# Substitutions in a minibinder against PuuR

The target was the DNA-binding transcriptional repressor PuuR from Hungatella.

Target sequence: MSDFSVIGRIDELCKIRGWSRYKLSQQSGVSMSTIANLYKRTDMPTIPTLMSLCDAFGISLAQFFAPDEYLTLSEEQKNVLKLWDSLNIEGKTLAMTYLKGLARK

Starting binder sequence: SLEEIIKKIEELRKAGLALAEEFSKQPEKYPQLLPLMTQRAEAKSRLKRLIESGKASEAAIEKALKRYERIIKEIQRIFAS

The two are predicted to dock like this:
């Protein structure tokens, strides 16, 4: 469990897809030398480079930088969130405690 | 207090998502936001790690939360300027 990093996020997205750095280069049109420099220097990629990588991954820049905030939710999950949003802070605290208890078995 | 911390976390989660979406619309218009988007994501993941550990004090969580909030406010300031 490490903190977010741009290179770590790129690695994660490649791992999900089974992509090597070479495959990433082919899919994104970003040169192998550019990709190698990102990993070697851990520099911030340029915005055009990031856009090309995200296009290859099929995600937006928002999804790139906010992975925890973007989830594909079922209708059941959406209904749970609607109920959650209707609770005051005290109610949310009680609901979270109850859910944690159920999740432990 | 714990109630205040929970309320602030949800407020900042919604703000952070909205800011990431706004940046994503025209990222080349705000090049100075690229490092701030990275800093926001780093601060969010650190806050998440502290909370999920179950071992962090309320003071440690508050400190991480204030850092996360400062980054969000700076991003908001840039969009407003």
């Amino acid at each position: 469990m490490s903190d977010f990093s741009v290179i770590g996020r790129i690695d994660e997205l490649c791992k999900i897809r089974g992509w090597s750095r070479y495959k990433l280069s082919q899919q994104s049109g970003v040169s192998m030398s550019t990709i190698a420099n990102l990993y070697k220097r851990t520099d911030m990629p340029t915005i055009p480079t990031l856009m090309s990588l995200c296009d290859a991954f099929g995600i937006s820049l928002a999804q790139f930088f906010a992975p925890d905030e973007y989830l594909t939710l079922s209708e059941e999950q959406k209904n749970v969130l609607k109920l959650w949003d209707s609770l005051n802070i005290e109610g949310k605290t009680l609901a979270m405690t109850y859910l944690k208890g159920l999740a432990r078995k | 207090s714990l109630e205040e911390i929970i309320k602030k976390i949800e407020e900042l989660r919604k703000a952070g998502l909205a800011l990431a979406e706004e940046f994503s619309k025209q990222p080349e218009k705000y090049p100075q936001l690229l490092p701030l988007m990275t800093q926001r994501a780093e601060a969010k993941s650190r806050l998440k790690r502290l909370i999920e550990s179950g071992k962090a004090s309320e003071a440690a969580i508050e400190k991480a939360l204030k850092r996360y909030e400062r980054i969000i406010k700076e991003i908001q300031r840039i969009f407003a300027s």

All structures and binding changes here were computed by a model, and none was measured.

## Helix 2 and the target's Asp3, Phe4, Asp68 and Glu69

Mutant E42P; predicted target binding diminished. Proline kept the contact that Glu42, in binder helix 2, had made with target Phe4, but the surrounding contacts rearranged. Binder Ser45 left target Asp3 and the Phe4 backbone for a hydrogen bond to Asp68, binder Leu34 lost target Ile47, and binder Thr38 gained Phe4. Proline cannot donate a backbone hydrogen bond, so it may have distorted the helix. The starting design remained the running best.

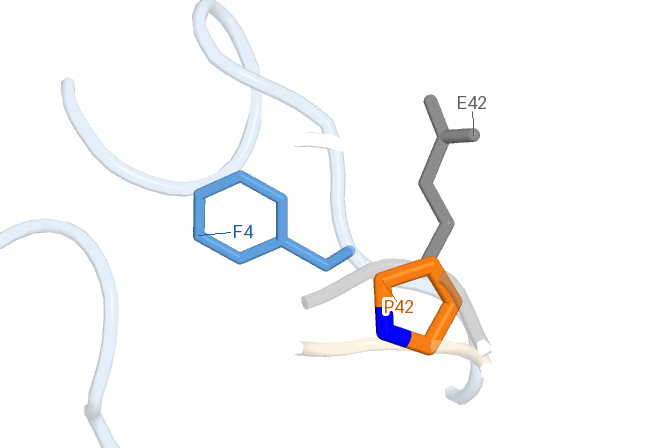
E42P beside target Phe4, with the old side chain in gray, the new one in orange and the target in blue. Throughout, dashed lines are the polar contacts of just the one model drawn; the description keeps to bonds found in a majority of the models.

Relative to the running best, K44F was predicted to bind about the same. Binder Lys44, in helix 2, had only grazed target Asp68 and Glu69. Phenylalanine rested against Glu69 and binder Glu21 gained target Ala62, but binder Glu42 came near the like charge of target Asp3. These small changes may have cancelled out, and the substitution was not kept.

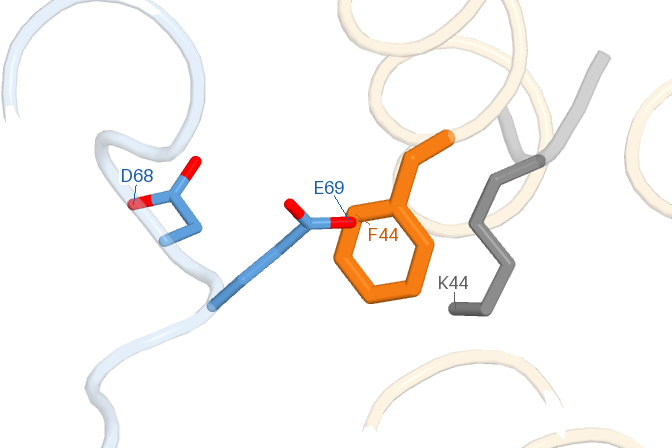
K44F with target Asp68 and Glu69.

Under A41W, the modelled interface became weaker. Binder Ala41, in helix 2, had sat against target Phe4, whereas the tryptophan mutant could not be placed on the target reliably. A site that suited a methyl group probably lacked room for an indole ring.

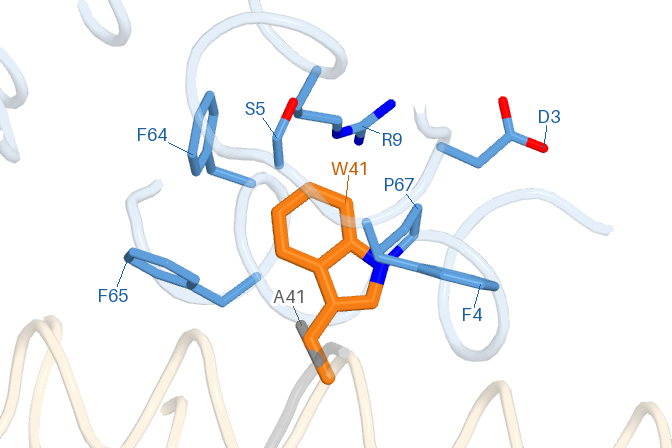
A41W among target residues including Phe4, Phe64 and Phe65.

Mutant R46A; predicted target binding was roughly preserved. Binder Arg46, in helix 2, had lain against target Asp3 and formed a salt bridge with it, while alanine scarcely reached it. The bridge seemed dispensable, perhaps because binder Arg49 also paired with Asp3. The substitution was not carried forward.

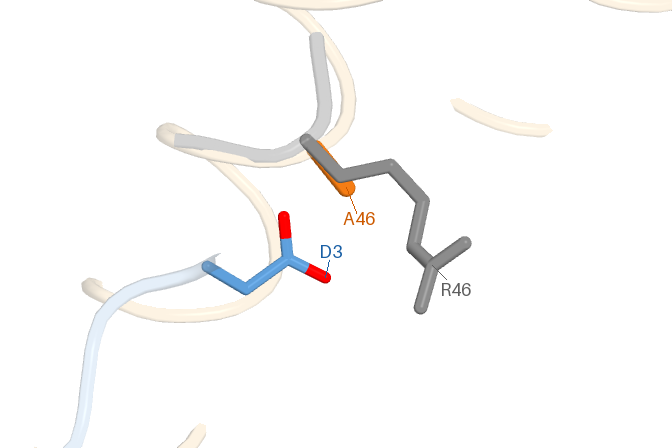
R46A with target Asp3.

## Polar contacts with the target's Leu61, Ala62 and Asp3

Relative to the running best, S24E was expected to bind worse. Ser24, in binder helix 1, had nestled against target Leu61 and Ala62 and hydrogen-bonded to their backbone. Glutamate kept these contacts and added a hydrogen bond to target Ser60. Elsewhere, binder Lys44 gained a salt bridge to target Asp68, and binder Arg40 lost its bridge to target Glu69. That loss, or the cost of partly burying a charge, may have outweighed the gains.

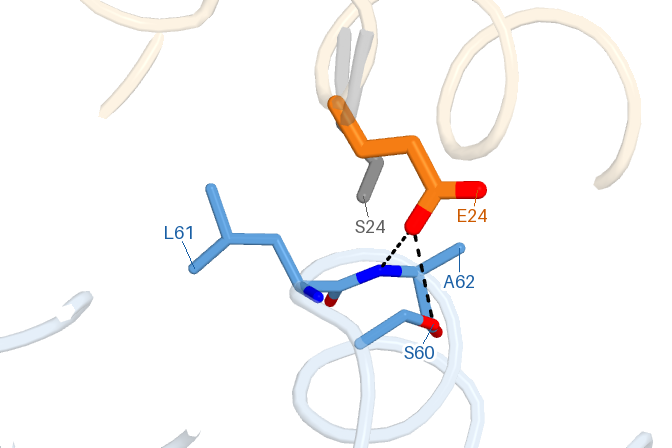
S24E with target Ser60, Leu61 and Ala62.

Under R46S, the computed interface became neither clearly stronger nor weaker. Like alanine, serine gave up the salt bridge from binder Arg46 to target Asp3 and left only a marginal contact. Two short replacements now suggested that this arginine contributed little. The starting design stayed the running best.

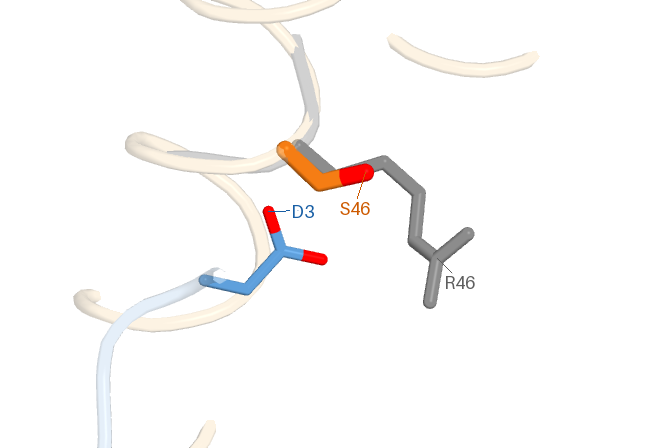
R46S with target Asp3.

## Around the target's Ile47, Leu61 and Phe65

Mutant P27L; predicted target binding diminished sharply. Pro27, in the loop between binder helices 1 and 2, had fitted against target Ile47, Met51 and Leu61. With leucine, the model found no trustworthy binding arrangement. Hydrophobicity alone was apparently insufficient, and the compact proline ring may also have held the loop in shape.

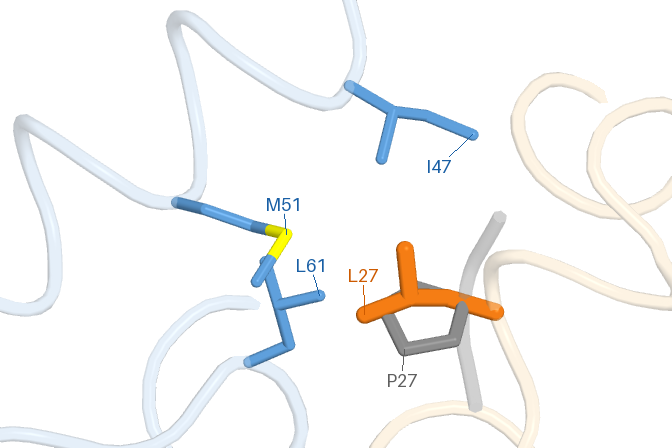
P27L with target Ile47, Met51 and Leu61.

Relative to the running best, L34Q was predicted to bind worse. Binder Leu34, in helix 2, had touched target Met44, Ile47 and Phe65, all nonpolar. The mutant's placement was too uncertain to assign contacts. A glutamine amide would probably shed water in this patch without finding good hydrogen-bond partners in return.

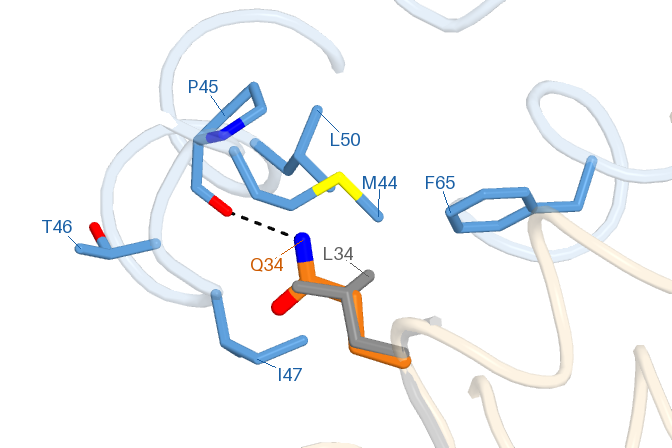
L34Q among target residues including Met44, Ile47 and Phe65.

Under R40Y, the modelled interface became stronger. Binder Arg40, in helix 2, had hydrogen-bonded to the backbone of target Phe65 and formed a salt bridge with Glu69, while tyrosine only brushed target Phe65 and Ala66. The new contacts lay elsewhere: binder Arg13 took up a salt bridge with Glu69, binder Lys44 settled against the same glutamate, and binder Ala41 reached Phe65. Packing was lost between binder Glu28 and target Ile47, and between binder Lys48 and target Asp68. The benefit may have come from letting neighbours engage the target, more than from the ring itself. The R40Y mutant became the running best.

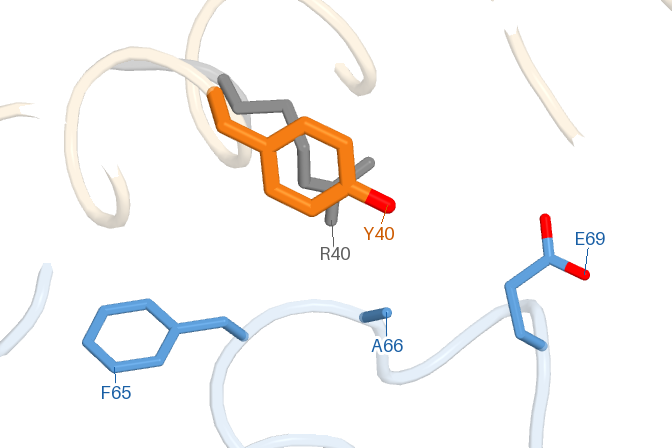
R40Y with target Phe65, Ala66 and Glu69.

Mutant P31Q, made on the R40Y design; predicted target binding fell steeply. Binder Pro31, early in helix 2, had made only glancing contact with target Ile47, and the mutant gave no dependable complex. So light a contact did not explain the loss. Proline often suits the first turn of a helix, and it may have set the geometry next to the loop.

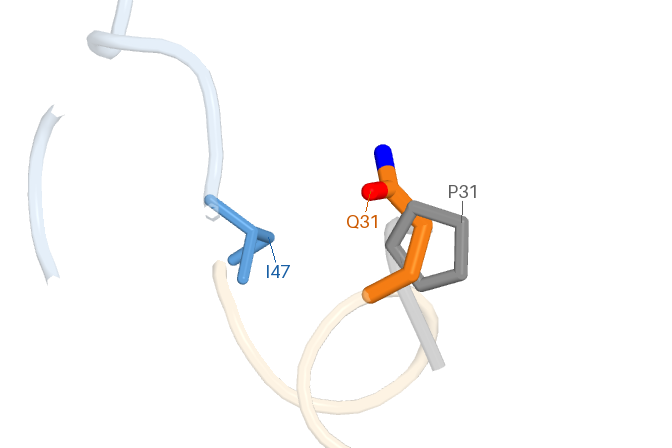
P31Q with target Ile47.

## The target's acidic edge at Asp68 and Glu69

Relative to the running best, R13W was expected to bind worse. Arg13, in binder helix 1, had lain along target Glu69 in a salt bridge, whereas tryptophan found no lasting contact. The binder shifted: its Leu17 came away from target Glu69 and Tyr70, and its Glu21 lost a hydrogen bond to Tyr70. The charge pair had probably helped anchor this stretch of helix 1.

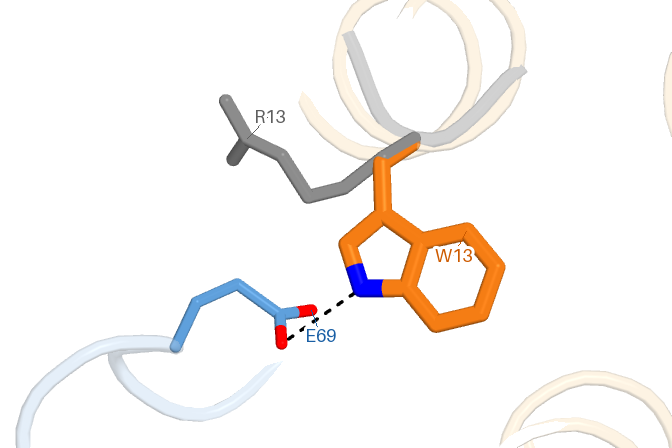
R13W with target Glu69, the old binder superimposed on the new pose.

Under K44M, the computed interface became weaker. In the running best, binder Lys44 formed salt bridges with target Asp68 and Glu69 and leaned on Glu69. Methionine merely skimmed Asp68, and the hydrogen bond from binder Glu21 to target Tyr70 disappeared. Methionine is close to lysine in size but neutral, which pointed to the positive charge as the useful feature.

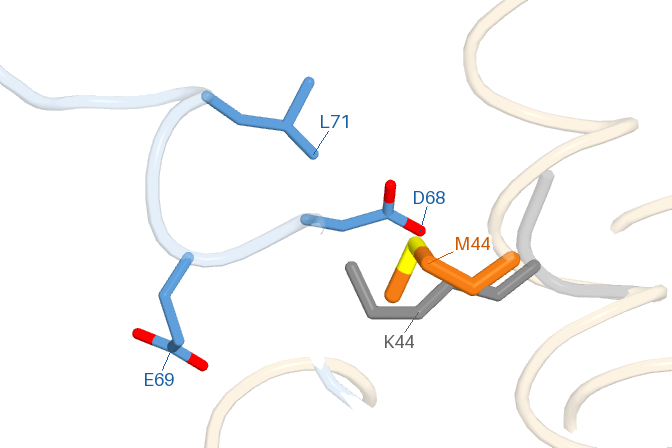
K44M with target Asp68, Glu69 and Leu71.

## The end of helix 1 and the adjoining loop

Mutant F23L; predicted target binding diminished greatly. Binder Phe23, in helix 1, had been in only faint contact with target Ile47, Leu61 and Phe65, and the leucine mutant could not be positioned with any certainty. Those contacts did not account for so large an effect. The ring may have supported the binder's own packing behind the hydrophobic patch.

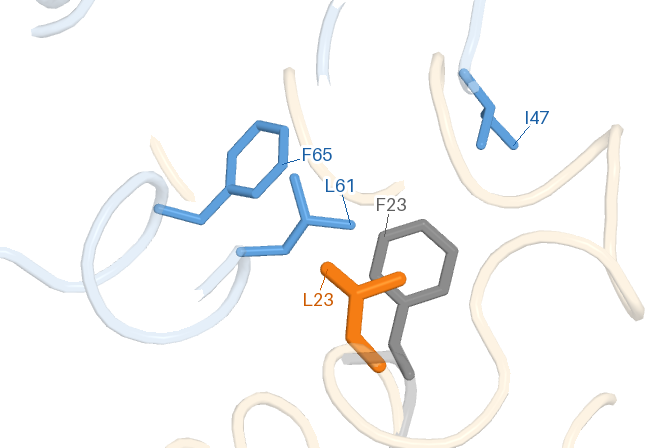
F23L with target Ile47, Leu61 and Phe65, the mutant superimposed on the earlier design's pose.

Relative to the running best, E28R was predicted to bind better. Glu28, in the binder loop, had rested on target Met51. Arginine kept that contact and also reached target Pro48. No salt bridge appeared, so the gain may have come from the longer side chain covering more nonpolar surface. E28R joined R40Y in the running best.

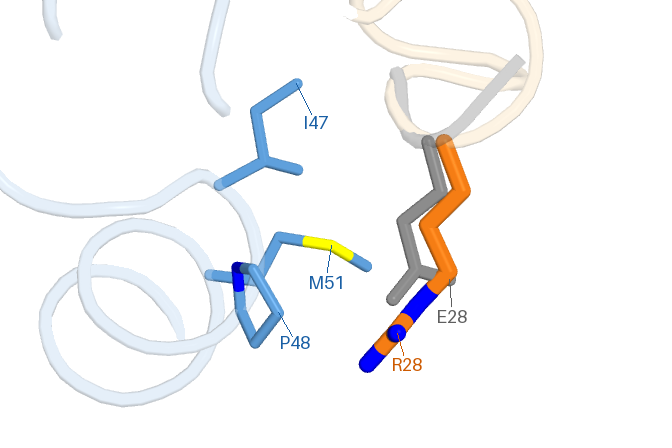
E28R with target Ile47, Pro48 and Met51.

## Along binder helices 1 and 2

Under K44F, now made on the design carrying R40Y and E28R, the modelled interface became much weaker. Binder Lys44 had held salt bridges to target Asp68 and Glu69, and phenylalanine made no consistent contact in its place. The same substitution had been about neutral in the starting design, where the lysine hardly met those residues. Its cost therefore seemed to depend on whether the lysine was already engaged, in line with K44M.

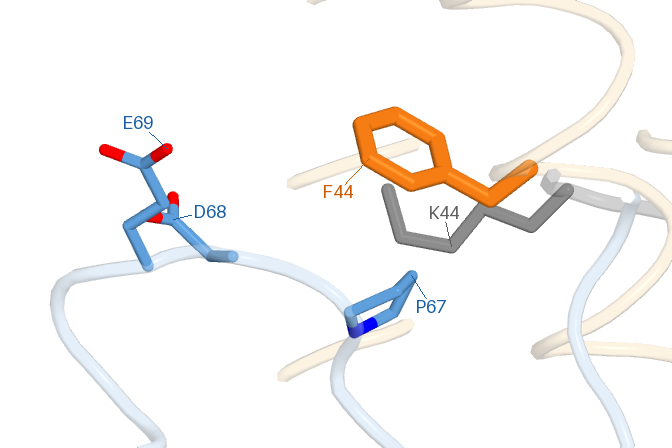
K44F with target Pro67, Asp68 and Glu69.

Mutant I9F; predicted target binding was enhanced. Neither isoleucine nor phenylalanine at this position in binder helix 1 made a persistent contact with the target. The only gain was packing between binder Lys44 and target Asp68, so the contacts left the result largely unexplained. The larger ring may have adjusted how the binder's helices sat together. I9F was kept.

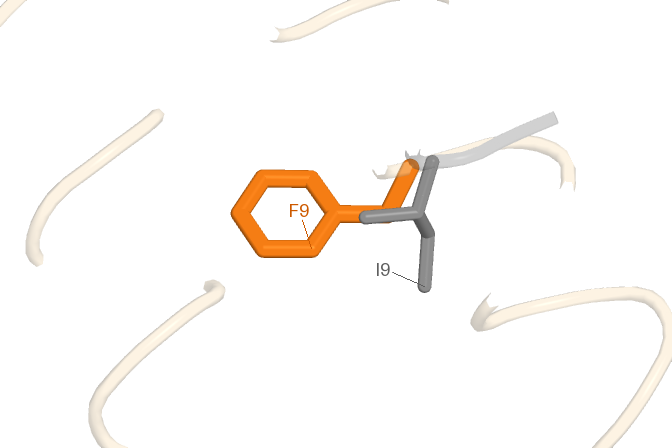
I9F, with no target residue near enough to be drawn.

## The whole interface

The best design overall carried I9F, E28R and R40Y. It was predicted to bind far better than the starting design, and its interface was modelled with confidence.

Final binder sequence: SLEEIIKKFEELRKAGLALAEEFSKQPRKYPQLLPLMTQYAEAKSRLKRLIESGKASEAAIEKALKRYERIIKEIQRIFAS

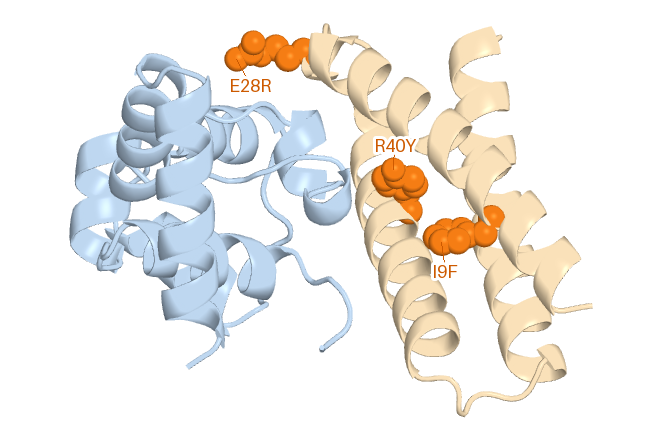
The final complex, with the target in pale blue, the binder in pale orange and the side chains that differ from the start as orange spheres.

The predictions favored close-fitting nonpolar side chains over the target's hydrophobic surface. Binder Pro27 covered target Ile47, Met51 and Leu61, binder Leu34 and Met37 met target Phe65, and the small binder Ala41 fitted against target Phe4 and Phe65. Beside these, the model preferred serine to glutamate at binder position 24, bonded to the backbone of target Leu61 and Ala62, and arginine to glutamate at position 28, against target Met51.

At the target's acidic Asp68 and Glu69, the predictions favored positive partners, especially binder Arg13 and Lys44 once Tyr40 was present. Salt bridges from binder Lys48 to target Asp68 and from binder Arg49 to target Asp3 persisted, as did contacts from binder Leu17 and Glu21 to target Tyr70, although these positions were never substituted. Binder Arg46 could be shortened with little predicted effect.

The predictions also favored binder Phe9, Phe23, Pro31 and Tyr40 despite their slight or absent target contacts, so a lightly touching residue was not necessarily free to change. They argued against proline within binder helix 2 at position 42, a bulky ring at 41, a polar amide at 34, replacing the prolines at 27 and 31, and trading the engaged charges at 13 and 44 for hydrophobic side chains.